Designing an antibody Fv against a Paenibacillus protein

The target is a putative transcriptional regulator from Paenibacillus.

Target sequence: MLIRSNLKKLIEPKGLSVRKVARDINYRLGSVQDMYNDQMERYPRELLTKLCVYLECNIGDLLVLDEEKTTEE

Starting Fv, numbered sequentially along each chain: VH: QVQLVQSGAEVKKPGASVKVSCETSGYRFVVHLISWVRQAPGHGLEWMGWIFALWGQTNYAQKLQGRVTMTTDTSTSTAYMELRSLRSDDTAVYYCARVRLTFNAMEYWGQGTLVTVSS VL: DIQMTQSPSSVSASVGDRVTITCRASQGIDNDLAWFQHKPGKAPKLLIYAISKLESGVPSRFSGSGSGTDFTLTISSLQPEDFATYYCQQTYSEQWTFGQGTRLEIK

Co-folded model of the target and the binder:
């Protein structure tokens, strides 16, 4: 059970690419890409803040504890 | 309800400075960009720059770099645009606008402030 | 800077007409394209963002299309209140730019 990034699910329905998001929030593309791919081990406070403000979401929408319905328990 | 209310019209002489205020209400001021746009008589819209209070970040139109300063006062939810070394071609209506960060949409606008620069 | 060129510079049309205004960017701008309506004595009004997304409260007779460098605003059935100047805007680069404007006059 791990904390997972939900960034992919938040931006794809909006038609937002990783490159566009990184440009719009003025943040390093590689970091936003790692967040999108759920490959980030440490979450910078600035990145999390910028993404929540940008997507108009709460932190719990962006980062989720890997709470599969029934498959992992 | 979102409102942006700007300061009143001003008449200035060449070489002076002007500072236009944009008082905001009905939203969380610090989490949105404020952009400034002007229109000189007989001309189209010209983007001047934006400010984001949360990060203290600004971005100015290159042709105005060095003459423009944008600031905020979060205690009064007010944005300011100061233009220095005024010239007659700075005569324009100056607008502030709230920007939605996704797609940088200028969704709400102030009423405009006429600044006249004449000798 | 990314130059935005609108065409035509002005258009005269009758109520009920279909009106098309184009905007060309000097380079690709992805979908960072917005359209604004500006009437004398009023603030500009956002109509369309992200090429084709209609802003809340904007009548459905307005639509946007295009891709790459070529974009179009369409008014499907012109109304008297649509007399205005229309601007496209790009926000792809750090230097945001407007088109020069298209003045729509009702015959």
């Amino acid at each position: 059970m791990l904390i997972r990034s939900n960034l992919k699910k938040l931006i794809e329905p909006k038609g937002l690419s990783v490159r566009k998001v990184a440009r719009d929030i003025n943040y390093r593309l590689g970091s936003v890409q790692d967040m999108y791919n759920d490959q980030m081990e440490r979450y910078p406070r600035e990145l999390l803040t910028k993404l929540c403000v940008y997507l108009e979401c709460n932190i719990g929408d962006l980062l989720v504890l890997d709470e599969e319905k029934t498959t992992e328990e | 309800q979102v409102q942006l209310v700007q300061s009143g019209a001003e008449v200035k002489k060449p070489g002076a400075s002007v500072k236009v205020s944009c008082e905001t209400s009905g939203y969380r001021f610090v989490v949105h960009l404020i952009s400034w746009v002007r229109q000189a008589p007989g001309h189209g819209l010209e983007w001047m720059g934006w400010i984001f209070a949360l990060w203290g970040q600004t971005n100015y139109a290159q042709k105005l770099q060095g003459r423009v300063t944008m600031t905020t006062d979060t205690s009064t939810s007010t944005a300011y645009m100061e233009l220095r070394s005024l010239r007659s071609d700075d005569t324009a209506v100056y607008y502030c606008a709230r920007v939605r960060l996704t797609f940088n949409a200028m969704e709400y606008w102030g009423q405009g402030t006429l600044v006249t620069v004449s000798s | 800077d990314i130059q935005m060129t609108q065409s035509p510079s002005s258009v005269s049309a009758s109520v009920g007409d279909r009106v098309t205004i184009t905007c060309r960017a000097s380079q690709g701008i992805d979908n960072d394209l917005a359209w604004f309506q500006h009437k004398p004595g009023k603030a500009p009004k956002l109509l369309i963002y992200a090429i084709s997304k209609l802003e809340s409260g904007v009548p459905s007779r307005f639509s946007g299309s295009g891709s790459g460098t070529d974009f179009t605003l369409t008014i499907s059935s012109l109304q008297p209140e649509d007399f205005a100047t229309y601007y496209c805007q790009q926000t792809y680069s750090e230097q945001w730019t407007f088109g020069q404007g298209t003045r729509l006059e009702i015959k």

Nothing here is measured: structures and effects on binding are all computed predictions.

Step 1. The mutations are heavy-chain L to A at position 101 and light-chain D to N at position 30. L101 rests against target V53 and Y54, and D30 forms a salt bridge with target R23. The variant ranks lower, so the starting design remains the parent sequence. No reliable pose emerges, though alanine's short reach or the lost charge could be responsible.

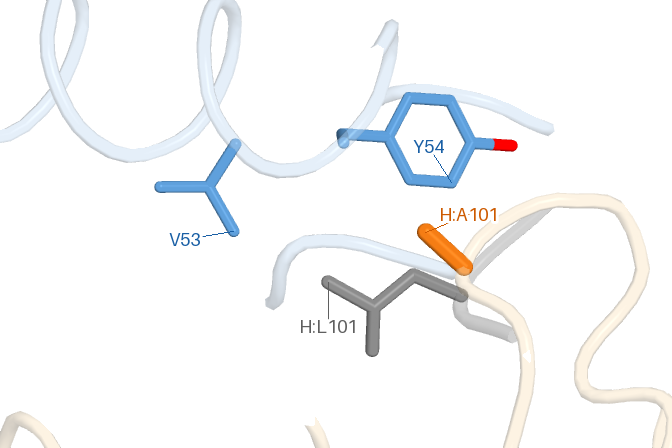
Heavy-chain L to A at position 101 is overlaid on the earlier pose near target V53 and Y54, with the old side chain gray, the new orange and target residues blue. Dashes in these pictures mark polar contacts in a single prediction; only those that persist from model to model count as bonds in the text.

Step 2. Heavy-chain T to M at position 102 comes with light-chain D to E at position 30. T102 touches target Y54, while D30 pairs with target R23. Predicted binding is improved, and both mutations are kept. M102 reaches target K14, L16, Y54 and L55, E30 preserves the salt bridge, and heavy-chain V31 and L54 settle against target V53. Methionine's long nonpolar chain plausibly suits this largely hydrophobic patch, although its contribution is not isolated.

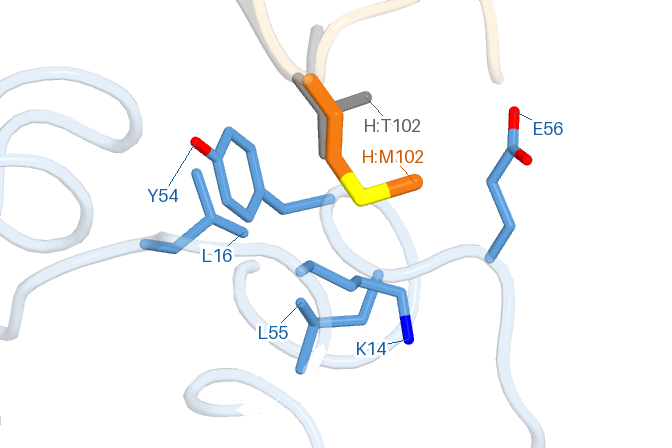
Heavy-chain T to M at position 102 is shown with target K14, L16, Y54, L55 and E56.

Step 3. The heavy chain takes F to M at position 52 and R to L at position 100. The old residues only graze target V53 and E56, respectively. This pair is predicted to diminish binding and is dropped. The replacements make equally faint contacts, but heavy-chain M102 loses target L55, suggesting an indirect effect on loop shape.

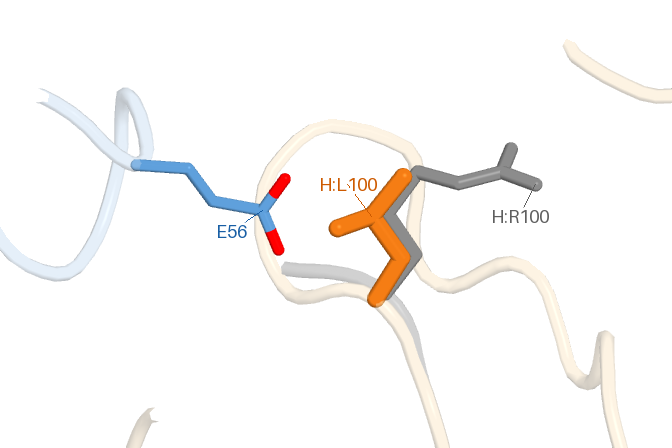
Heavy-chain R to L at position 100 appears beside target E56.

Step 4. Heavy-chain V to S at position 31 accompanies light-chain D to N at position 32. V31 lies against target V53, and D32 makes a salt bridge with target K20. Predicted binding is reduced, and the parent sequence stands. N32 offers K20 only a hydrogen bond, S31 just brushes V53, and heavy-chain L54 and M102 lose their packing against target V53 and L55, respectively. The missing charge pair is one plausible cost.

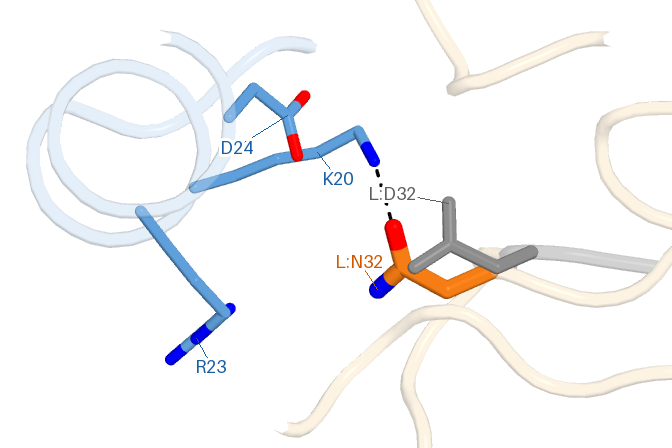
Light-chain D to N at position 32 is shown with target K20, R23 and D24.

Step 5. Three heavy-chain mutations come together: W to F at position 55, L to N at position 101 and F to T at position 103. On the target, W55 touches K50, L101 touches V53 and Y54, and F103 touches L16 and K20. The variant ranks higher and becomes the parent sequence. In a shifted pose, F55 spans target E46, T49 and K50, N101 hydrogen-bonds to the V53 backbone while retaining Y54, and T103 has no lasting contact. Further hydrogen bonds link heavy-chain N104 to target D24 and, through backbone atoms, heavy-chain M102 to target K20 and light-chain Y92 to target R23. This polar network may outweigh the lost packing.

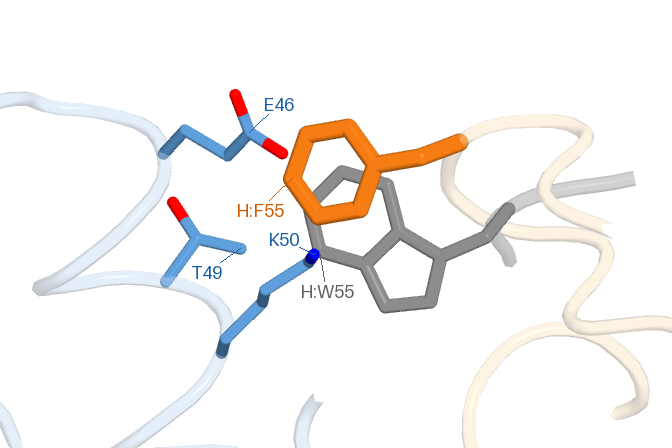
Heavy-chain W to F at position 55 appears with target E46, T49 and K50.

Step 6. Heavy-chain M to A at position 102 is paired with light-chain Y to F at position 92. M102 covers target K14, L16, Y54 and L55, Y92 lies along target R23, and each makes its backbone hydrogen bond. The pair is expected to reduce affinity greatly and is discarded. Both hydrogen bonds survive and F92 still lies along R23, but A102 loses K14 and L55. Shortening the methionine is therefore the likelier cause.

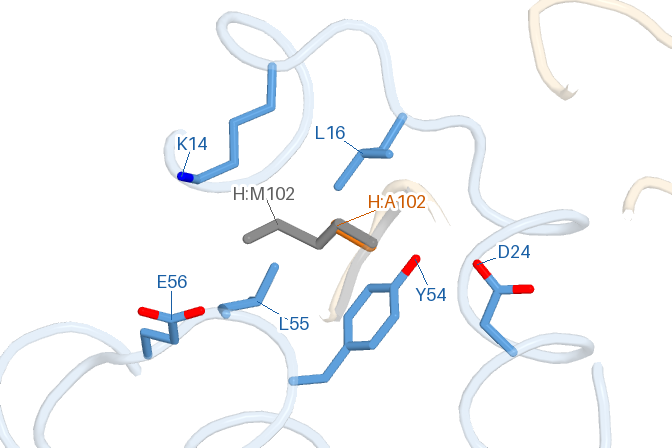
Heavy-chain M to A at position 102 is drawn among target residues including K14, L16, Y54 and L55.

Step 7. Heavy-chain Q to E at position 57 joins light-chain Y to F at position 92. Q57 skims target I25, N26, E46 and K50, while Y92 contacts target R23. The combination is predicted to boost binding and is carried forward. E57 forms a salt bridge with K50, which probably outweighs repulsion from nearby E46. F92 keeps tyrosine's contacts, so the hydroxyl appears dispensable.

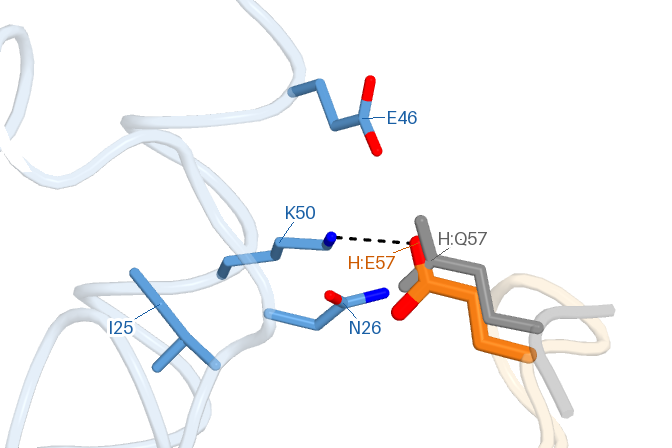
Heavy-chain Q to E at position 57 is shown with target I25, N26, E46 and K50.

Step 8. The light chain takes N to R at position 31 and E to Q at position 55, neither of which steadily touches the target. Predicted binding is essentially unchanged, and the parent sequence stays. The new residues also find no partner, which probably explains why their altered charges matter little.

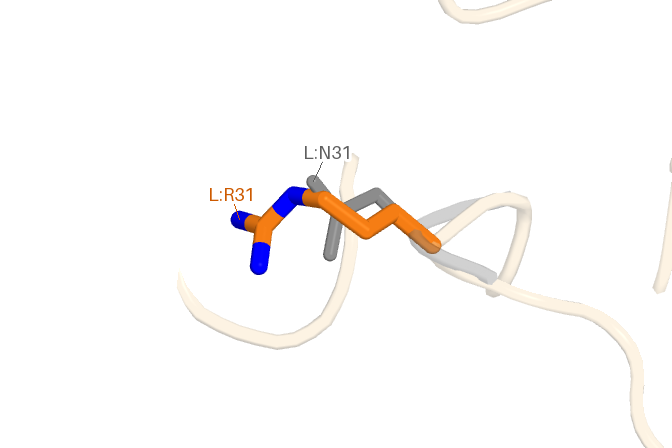
Light-chain N to R at position 31 has no target residue close enough to draw.

Step 9. Heavy-chain V to T at position 31 comes with light-chain I to V at position 29. V31 rests on target V53, whereas I29 has no stable target contact. This variant ranks higher, and both mutations enter the parent sequence. T31 only grazes V53 and V29 stays out of contact, so the contacts do not explain the gain.

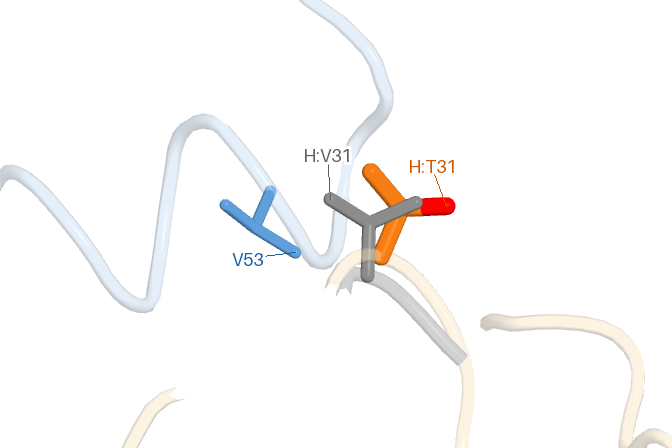
Heavy-chain V to T at position 31 appears beside target V53.

Step 10. The light-chain mutations are E to L at position 30, D to N at position 32 and F to L at position 92. E30 brushes target S17, D32 forms a salt bridge with target K20, and F92 holds target R23 through packing and a backbone hydrogen bond. Predicted binding is sharply reduced, and none is kept. L30 has no steady partner, while N32 and L92 scarcely reach K20 and R23. Loosening the hold on both basic residues probably accounts for the drop.

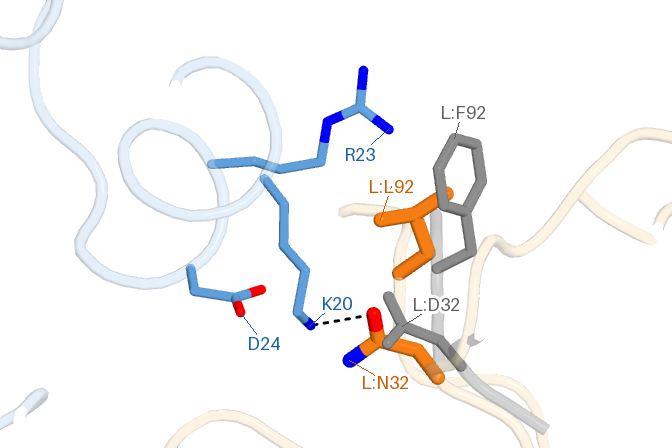
Light-chain D to N at position 32 and F to L at position 92 are shown with target K20, R23 and D24.

Step 11. The heavy chain takes F to Y at position 55 and N to D at position 101. F55 sits against target E46, T49 and K50, while N101 bonds to the target V53 backbone and touches Y54. The variant ranks far lower and is set aside. Its pose is too uncertain to read. Aspartate lacks asparagine's side-chain hydrogen-bond donor and might repel target E56, but the added tyrosine hydroxyl could also fit poorly.

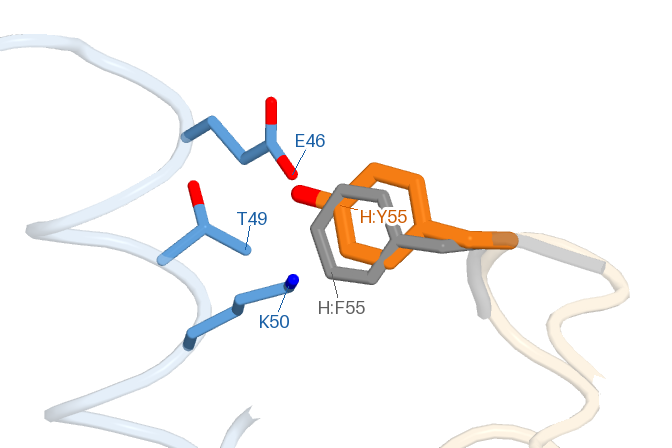
Heavy-chain F to Y at position 55 is overlaid on the earlier pose near target E46, T49 and K50.

Step 12. The heavy-chain mutations are N to Q at position 104 and E to D at position 107. N104 hydrogen-bonds to target D24, and E107 has no regular target contact. The variant ranks about level with the parent sequence, which is retained. Q104 trades the hydrogen bond for packing against D24, D107 remains unengaged, and heavy-chain T31 closes onto target V53. These small changes may balance out.

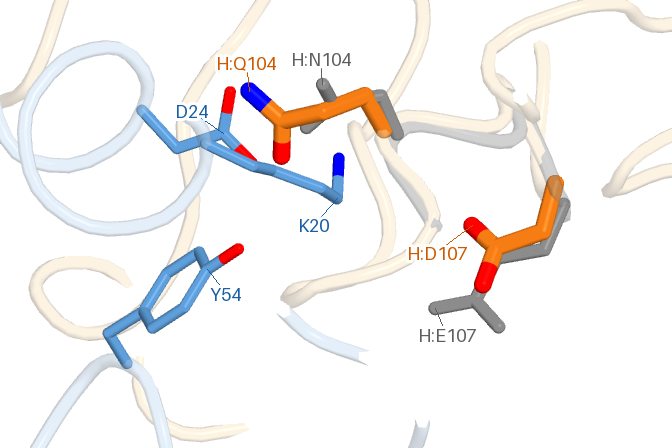
Heavy-chain N to Q at position 104 and E to D at position 107 appear with target K20, D24 and Y54.

Step 13. Heavy-chain T to I at position 58 accompanies heavy-chain N to Q at position 104. T58 lacks a steady target contact, and N104 bonds to target D24. Predicted binding hardly moves, so neither is adopted. I58 finds no partner, Q104 again leans on D24, and light-chain E30 gains a salt bridge with target R23. The hydrogen bond at position 104 seems replaceable.

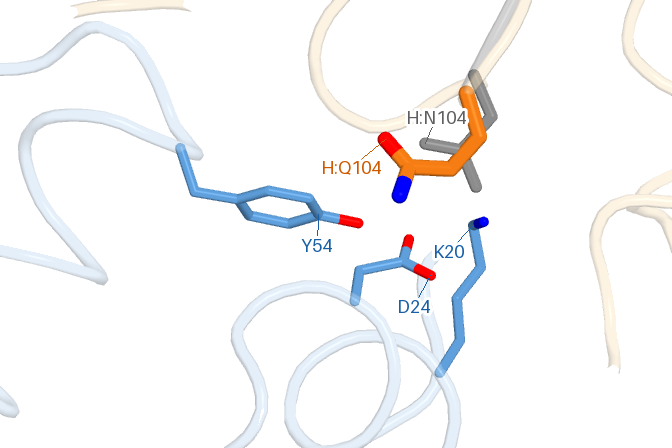
Heavy-chain N to Q at position 104 is shown with target K20, D24 and Y54.

Step 14. The heavy chain takes L to Y at position 54 and N to V at position 101. L54 rests on target V53, while N101 bonds to that residue's backbone and touches target Y54. The pair is predicted to diminish binding greatly and is dropped. The new tyrosine meets target T49 instead, V101 touches target Y54 and E56, and light-chain E30 pairs with target R23. Both mutations give up a contact with V53, a likely cause that cannot be assigned to either alone.

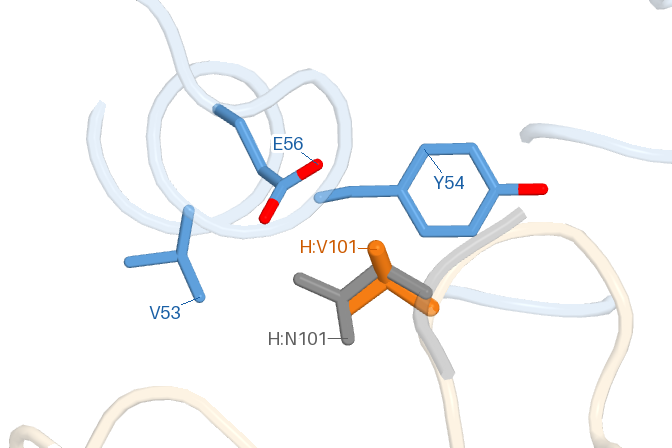
Heavy-chain N to V at position 101 appears with target V53, Y54 and E56.

Step 15. The heavy-chain mutations are N to R at position 101 and N to R at position 104. N101 engages the target V53 backbone and Y54, and N104 bonds to target D24. Expected affinity is about the same, and the parent sequence stays. R101 keeps the backbone bond and packs against target V53, Y54 and E56, and heavy-chain M102 also reaches E56. Salt bridges join R101 to E56, R104 to D24 and light-chain E30 to target R23. The cost of desolvating and ordering long charged side chains may cancel these gains.

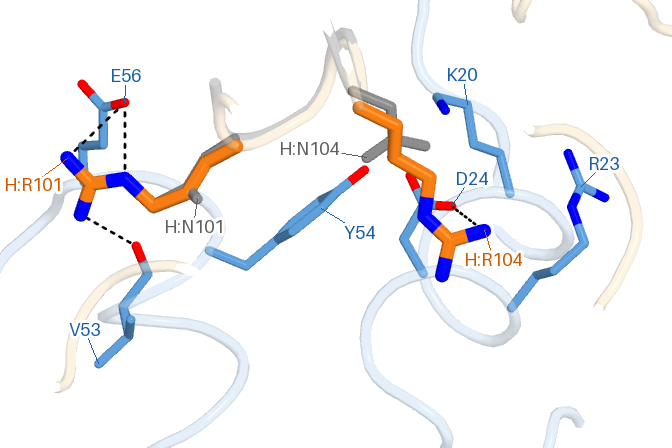
Heavy-chain N to R at positions 101 and 104 is drawn with target residues including D24, V53, Y54 and E56.

Step 16. Heavy-chain M to A at position 102 comes with light-chain D replacing E at position 30 and light-chain K to R at position 53. M102 covers target K14, L16, Y54 and L55, E30 grazes target S17, and K53 has no lasting contact. The variant ranks far lower and is discarded. Neither new light-chain residue engages the target, and A102 keeps its backbone bond to target K20 but loses K14 and L55. As in step 6, the missing methionine packing is the probable cause.

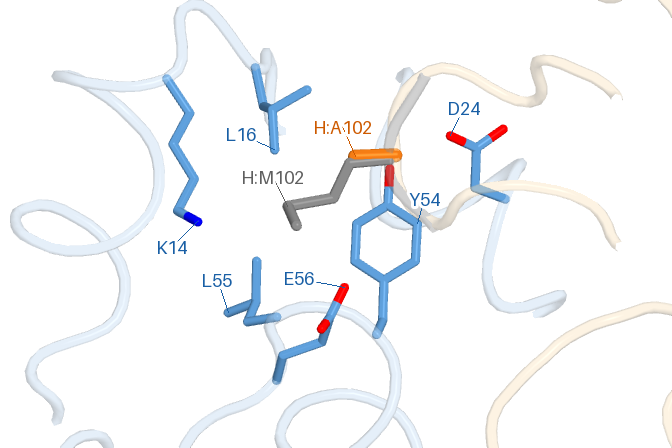
Heavy-chain M to A at position 102 is shown among target residues including K14, L16, Y54 and L55.

The best design comes from step 9 and combines the mutations of steps 2, 5, 7 and 9. It ranks far higher than the start, with a confidently predicted interface.

Final sequence: VH: QVQLVQSGAEVKKPGASVKVSCETSGYRFVTHLISWVRQAPGHGLEWMGWIFALFGETNYAQKLQGRVTMTTDTSTSTAYMELRSLRSDDTAVYYCARVRNMTNAMEYWGQGTLVTVSS VL: DIQMTQSPSSVSASVGDRVTITCRASQGVENDLAWFQHKPGKAPKLLIYAISKLESGVPSRFSGSGSGTDFTLTISSLQPEDFATYYCQQTFSEQWTFGQGTRLEIK

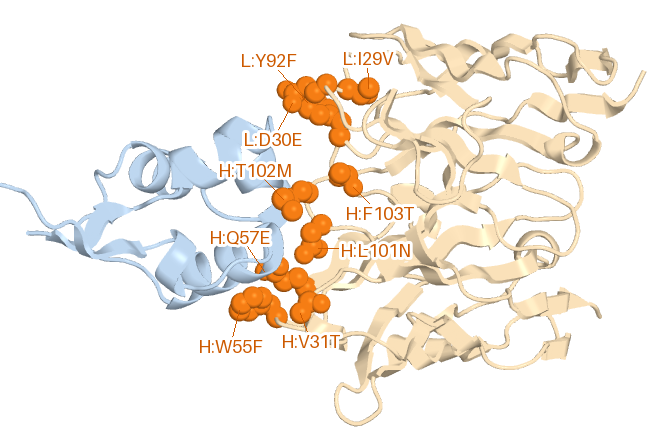
The final complex shows the target in pale blue and the binder in pale orange, with side chains that differ from the start as orange spheres.

The predictions favor a long nonpolar side chain, here methionine, at heavy-chain position 102, covering target K14, L16, Y54 and L55. At heavy-chain 101 they favor a hydrogen-bond donor, N or R, for the target V53 backbone, with heavy-chain F52 and L54 packed around V53. Heavy-chain F55 and E57 offer target K50 an aromatic surface and a negative charge, while heavy-chain 104 accepts N, Q or R opposite target D24. In the light chain, the predictions favor acidic D32 against target K20 and an aromatic residue at position 92 against target R23.

Because mutations are tried in groups, the cautions are inferences. The predictions argue against alanine at heavy-chain 102, against A, D or V at heavy-chain 101, and against tyrosine at heavy-chain 54 or 55. They also disfavor neutralizing light-chain D32, removing the ring at light-chain 92, or replacing heavy-chain F52 and R100 together. Extra salt bridges do not necessarily improve predicted binding.